# Designing a minibinder for 5-hydroxyisourate hydrolase

The target is 5-hydroxyisourate hydrolase, an enzyme of uric acid breakdown. The site combines strands and loops from near both ends of its chain.

Target sequence: MSSLSSHILDTSNGMPASSIEIELMSFDSKQTLAVATSDDDGRASFDTTDLCNGDYTLRFYIKPYCIKNFGSSFFPLIEIHFCVDQKRHYHVPLLLSPFSFSSYRGS

Starting binder, 66 residues: GKKTFIIEYFLDDGSVIPFTVSANLTPEQFENIVQFIYDNNPEMSPEERKRFRKKFLEKREEARRQ

Here is the predicted structure of the unmutated complex.
Amino acid sequence: MSSLSSHILDTSNGMPASSIEIELMSFDSKQTLAVATSDDDGRASFDTTDLCNGDYTLRFYIKPYCIKNFGSSFFPLIEIHFCVDQKRHYHVPLLLSPFSFSSYRGS
Amino acid sequence: GKKTFIIEYFLDDGSVIPFTVSANLTPEQFENIVQFIYDNNPEMSPEERKRFRKKFLEKREEARRQ
Repeated sequence: MSSLSSHILDTSNGMPASSIEIELMSFDSKQTLAVATSDDDGRASFDTTDLCNGDYTLRFYIKPYCIKNFGSSFFPLIEIHFCVDQKRHYHVPLLLSPFSFSSYRGS
Repeated sequence: GKKTFIIEYFLDDGSVIPFTVSANLTPEQFENIVQFIYDNNPEMSPEERKRFRKKFLEKREEARRQ
């Protein structure tokens, strides 16, 4: 069974983005599998959720953070779809700016 | 106005990490970004880390001069 974590950085100020709710869902059905919130270091873990091979969605509820820290939210939410196809730890960082974001498969 | 720049880092497997950074960040805030990249890419060799940091500082200086 695979494990999952995320890590959010606000690239407008170089600080971890805390208190962002993140929902893990199956990709096909959109069934909620777990919910986590980024901590003071911007980290969130889903390690208590065993991931079978398959397709998933991470949904980042960044709007409250963006309103508070940027004054508005261009993105109503951010979703990243990813595949689990081997037993490993998956890490999906989010680099968040007011009008752009990036993600990649970290480790 | 606020100046920003885009940094692209090329990993050995061909992946590209593009992101937008403010040129007005303090040195400590820039180091936080560098550390974030290292923490989320632990397989980066010491040489890759040096190259990334050097390129990051060069891009920051270019943005600040404009």

All structures and outcomes here are computed, and none has been tested experimentally. Each mutant is compared with the baseline, the best design so far. Residues belong to the binder unless marked as the target's.

## Mutant 1

Problem: What follows from V to A at position 21 in strand 2, with Q to R at position 29 and N to D at position 40 in helix 1?

Solution: The predicted effect is positive, and all three edits enter the baseline. R29 keeps glutamine's hydrogen bond to the target N13 backbone and adds packing against target G14 and M15. D40 still hydrogen-bonds to target H7 and H91, which may favor a carboxylate partner. A21, like valine, only grazes target T11, but neighboring S22 gains a backbone bond there. No edit can be credited alone.

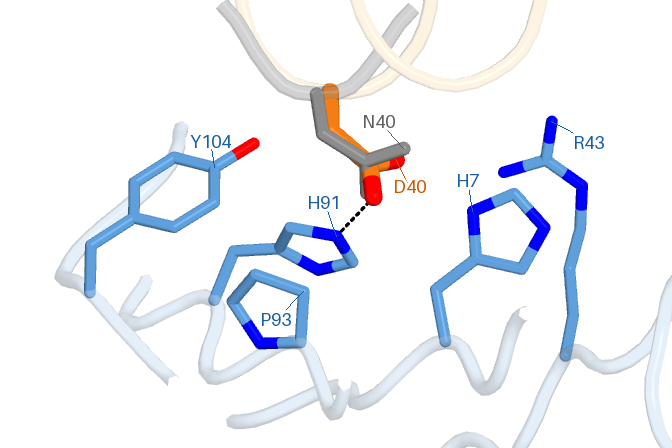
N to D at position 40, with the old side chain gray, the new one orange, and target H7, R43, H91, P93 and Y104 blue. Only one of the repeated predictions is pictured each time, with dashes for its possible hydrogen bonds; some don't hold up in repeat predictions, and the text doesn't count them.

## Mutant 2

Problem: How does I to V at position 6 in strand 1 fare alongside F to L at position 52 and R to W at position 60 in helix 2?

Solution: The mutant ranks higher and becomes the baseline. None of these positions steadily touches the target before or after, and E43 loses its hydrogen bond to target S107, so contacts leave the gain unexplained.

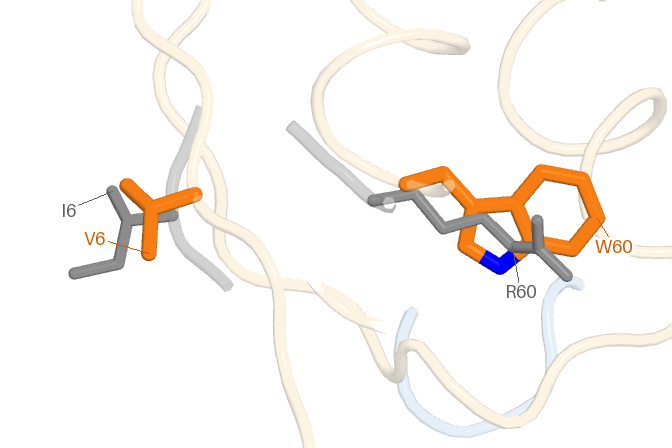
I to V at position 6 and R to W at position 60.

## Mutant 3

Problem: What about A to T at position 21, D to Q at position 40 and, in the following loop, N to M at position 41?

Solution: These edits are predicted to impair binding greatly. T21 hydrogen-bonds to the target T11 backbone, but S22 loses its own bond there. Q40 keeps the histidine bonds without the charge, and M41 replaces a hydrogen bond to target Y104 with packing. Any of these may contribute.

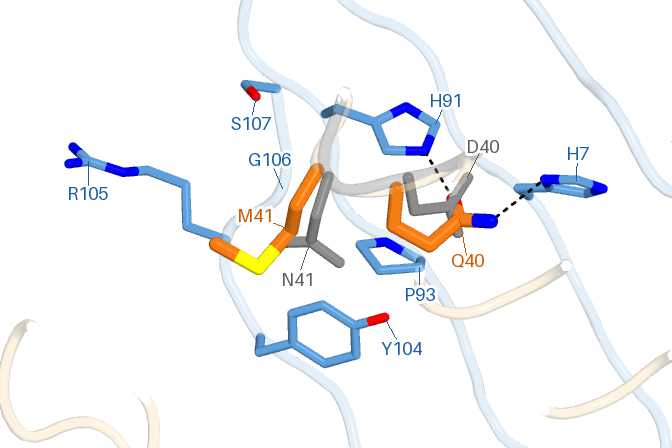
D to Q at position 40 and N to M at position 41, near target H7, H91 and Y104.

## Mutant 4

Problem: What does A to H at position 21 do alone?

Solution: The mutant ranks far lower. Histidine adds packing and a hydrogen bond at target T11, but T20 loses its bond to target S97, and R29 its bond to target N13. A bulky residue here may displace its neighbors.

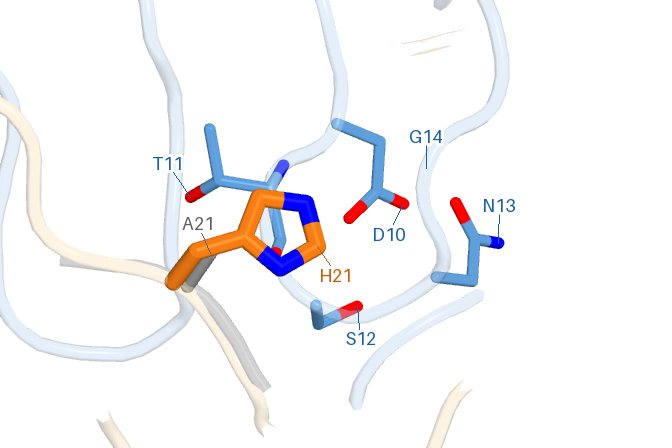
A to H at position 21, near target T11, S12 and N13.

## Mutant 5

Problem: Does E to K at position 28 in helix 1 matter?

Solution: The ranking is essentially unchanged, and the baseline stays. Neither side chain steadily contacts the target, which may be why reversing the charge is tolerated.

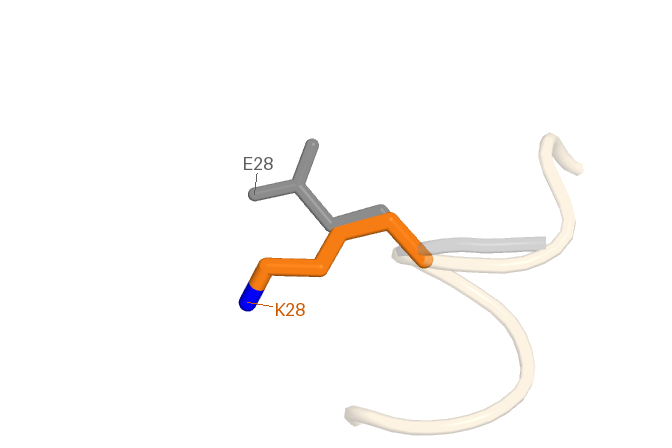
E to K at position 28.

## Mutant 6

Problem: How does S to T at position 15 in strand 2 fare?

Solution: It is predicted to improve binding and is kept. Serine had no lasting contact, whereas threonine rests against target Y104, plausibly helped by its extra methyl. P18 gains packing with target Y104 and F19 with target L9, apparently outweighing lost contacts with target S97 and P93.

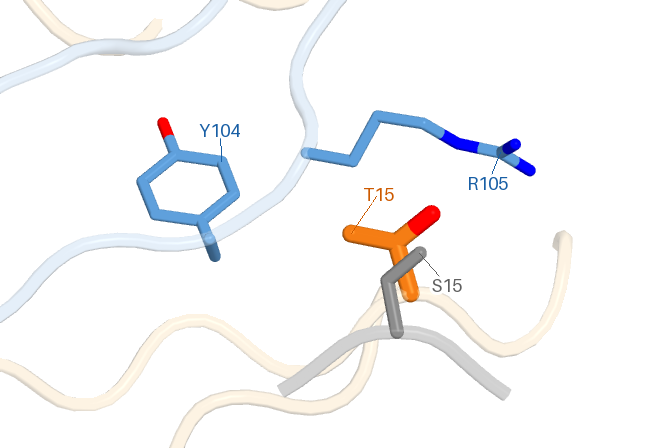
S to T at position 15, near target Y104 and R105.

## Mutant 7

Problem: What follows from R to Q at position 29, D to N at position 40 and, in helix 2, F to V at position 56?

Solution: The predicted effect is strongly negative. Q29 gives up packing with target G14 and M15, N40 keeps the hydrogen bonds but lacks the charge, and F19 loses target L9 and T11. Position 56 lies off the interface, where valine might underfill the binder's core.

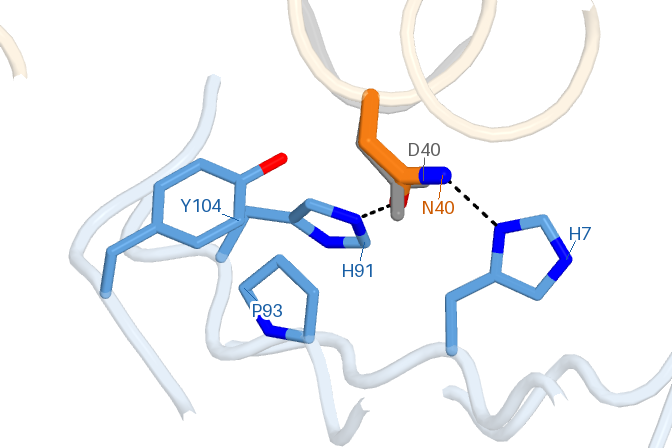
D to N at position 40, near target H7, H91 and P93.

## Mutant 8

Problem: What about L to Y at position 25 in a loop, R to F at position 29 and N to D at position 41?

Solution: This mutant ranks far lower. In the baseline, L25 and R29 lie against target N13, and N41 bonds to target Y104. The mutant cannot be placed reliably on the target, so its new contacts are unknown.

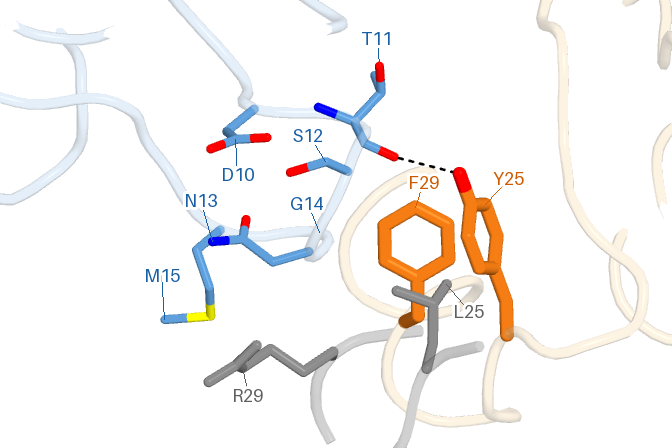
L to Y at position 25 and R to F at position 29, near target N13, G14 and M15.

## Mutant 9

Problem: How does K to E at position 2 in a loop fare with I to V at position 37 and D to N at position 40 in helix 1?

Solution: The predicted effect is negative. Positions 2 and 37 make no steady target contact either way. N40 retains both histidine bonds and adds packing with target P93, again suggesting that aspartate's charge matters, though the edit is not isolated.

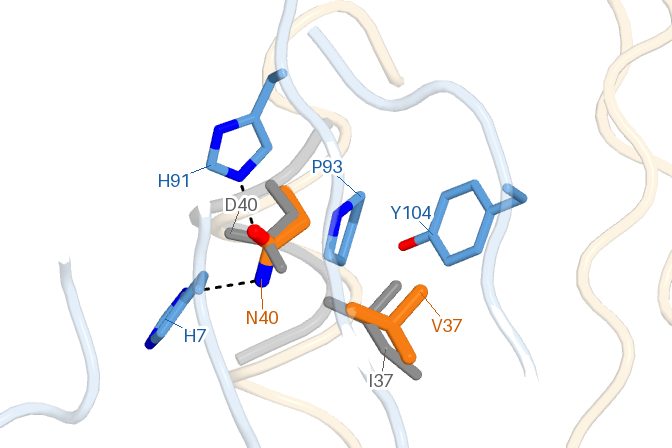
D to N at position 40 and I to V at position 37, with target H7 and H91.

## Mutant 10

Problem: What does I to V at position 33 in helix 1 do?

Solution: The predicted effect is about neutral, so I33 stays. Isoleucine sits against target L9 and G14, which the shorter valine scarcely reaches. That packing appears to contribute little.

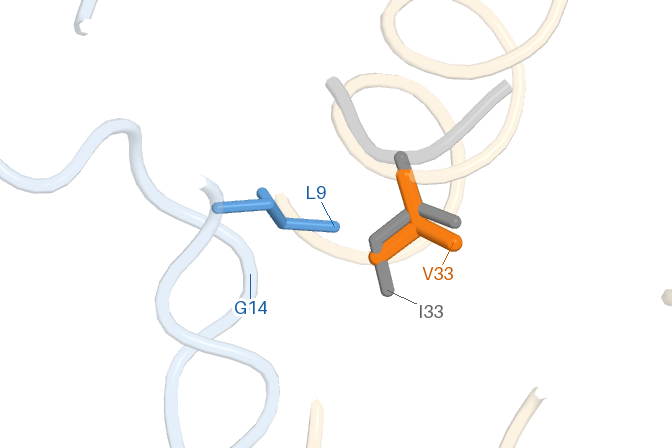
I to V at position 33, near target L9 and G14.

## Mutant 11

Problem: What follows from R to Q at position 29, D to T at position 40 and L to F at position 52?

Solution: Predicted binding is greatly impaired. T40 hydrogen-bonds to target Y104 instead of the histidines, Q29 loses target G14 and M15, and P18 and F19 shed packing. Position 52 remains off the interface, and the individual costs cannot be separated.

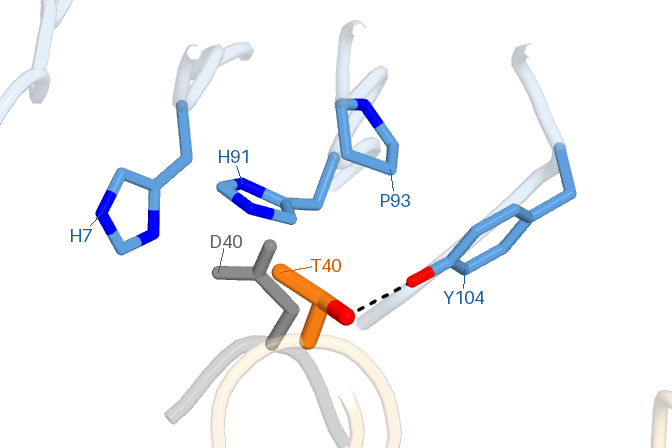
D to T at position 40, near target H7, H91 and Y104.

## Mutant 12

Problem: What about S to T at position 22 in strand 2, with I to Q at position 33 and F to L at position 36 in helix 1?

Solution: The mutant ranks far lower, with no dependable model of the complex. F36 previously covered target H7, I8, L9 and L95. Shrinking it while making position 33 polar may undermine a largely hydrophobic contact.

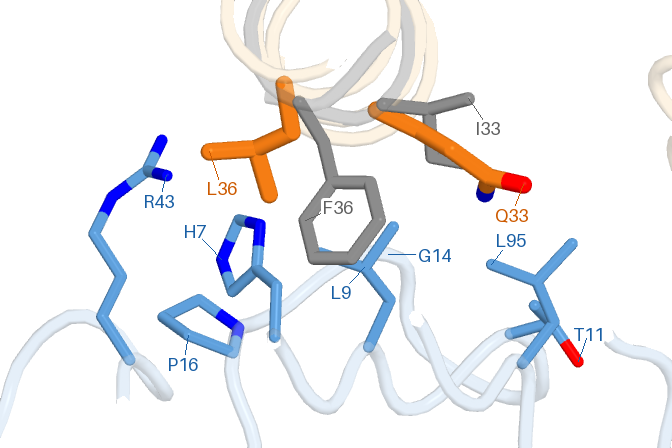
F to L at position 36 and I to Q at position 33, near target H7, L9 and L95.

## Mutant 13

Problem: How does S to Y at position 22 fare?

Solution: It is predicted to improve binding and joins the baseline. Tyrosine preserves serine's backbone bond to target T11 and packing with target S12, and also reaches target P98. Aromatic rings often stack well on proline, a likely source of the gain.

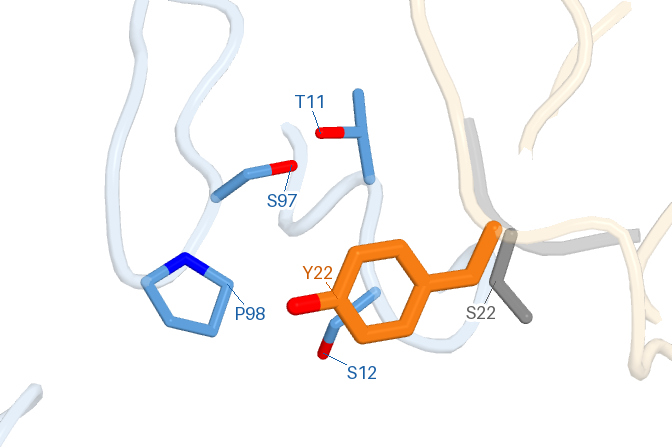
S to Y at position 22, near target T11, S12 and P98.

## Mutant 14

Problem: Does F to V at position 30 in helix 1 matter?

Solution: The predicted effect is strongly negative. Neither residue steadily touches the target, yet Y22 loses its backbone bond to target T11, and P18 and A21 lose packing. F30 probably supports the fold that positions strand 2.

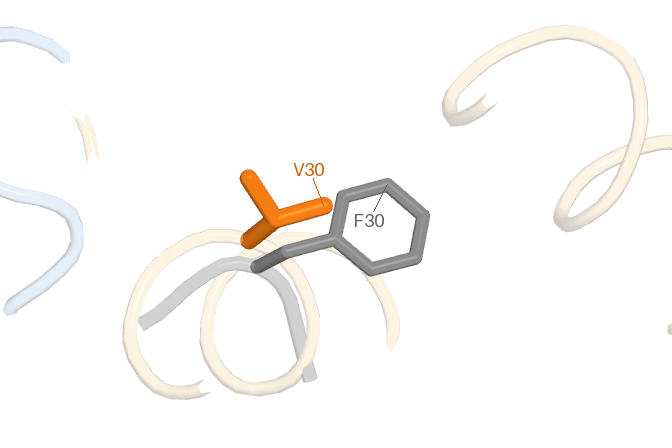
F to V at position 30.

## Mutant 15

Problem: What follows from Y to D at position 22, D to V at position 40 and N to Y at position 41?

Solution: The combination ranks far lower. D22 misses target P98, and the nonpolar V40 side chain cannot hydrogen-bond to the histidines. Y41 trades its bond to target Y104 for packing and a bond to the target R105 backbone, apparently without compensating.

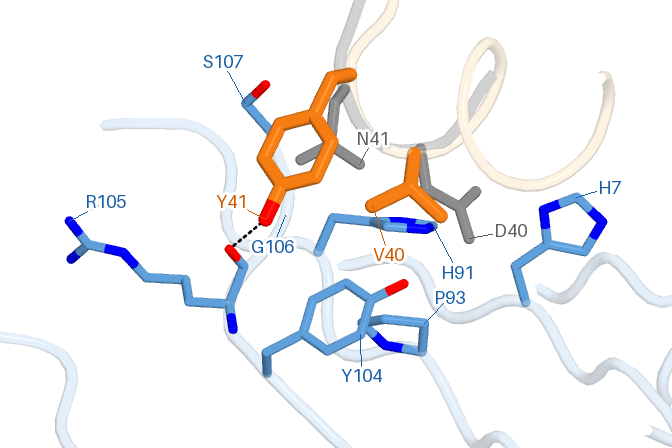
D to V at position 40 and N to Y at position 41, near target H91, Y104 and R105.

## Mutant 16

Problem: What about Y to S at position 22, D to T at position 40 and, in a loop, E to D at position 43?

Solution: These edits are predicted to impair binding severely. S22 loses target P98 and T40 loses both histidine bonds, two plausible causes. N41 also drops its bond to target Y104, while D43 only brushes target S107.

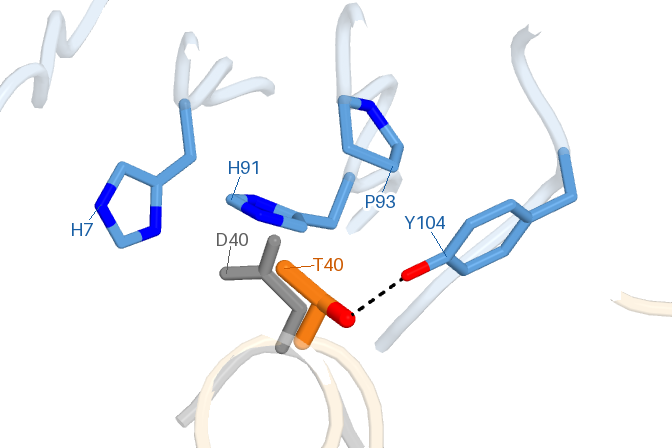
D to T at position 40, near target H7, H91 and Y104.

## Mutant 17

Problem: How does V to Y at position 16 in strand 2 fare with E to K at position 28 and V to I at position 34 in helix 1?

Solution: It ranks about level, and the baseline stays. Either residue at position 16 merely skims target Y104, and the other two positions remain off the interface. Contact gains and losses elsewhere seem to cancel.

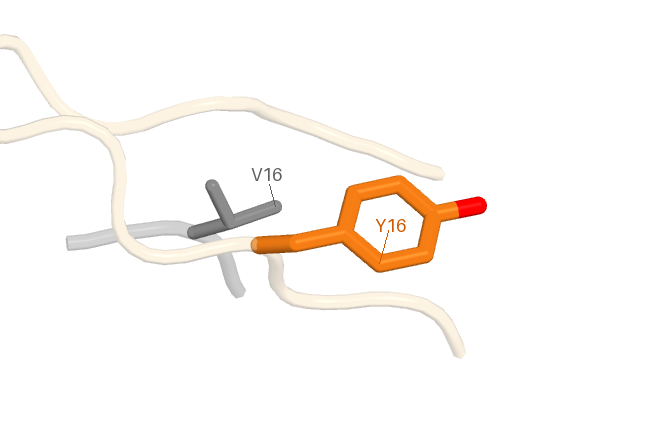
V to Y at position 16.

## What this target wants from a binder

The best design is mutant 13, which ranks far higher than the start and carries V6, T15, A21, Y22, R29, D40, L52 and W60.

Final sequence: GKKTFVIEYFLDDGTVIPFTAYANLTPERFENIVQFIYDDNPEMSPEERKRLRKKFLEKWEEARRQ

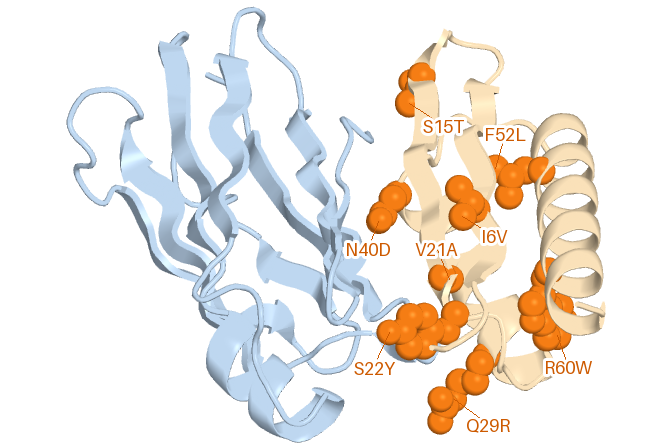
The final complex, with the target pale blue, the binder pale orange, and side chains that differ from the start as orange spheres.

Along strand 2, the predictions favor backbone bonds to target T11 and S102, with T15, I17 and P18 against target Y104 and hydrophobic F19 against target L9 and L95. They favor a small residue at position 21 and an aromatic at position 22 reaching target P98.

Along helix 1, they favor long R29 across target N13 to M15, aromatic F36 on the hydrophobic patch, and D40 bonded to target H7 and H91, although this evidence comes from combined edits. D39 forms a modelled salt bridge with target R43 but is never varied.

The predictions argue against bulk at position 21, against combinations that replace D40 or N41, and against shrinking F30, which matters even without a steady target contact.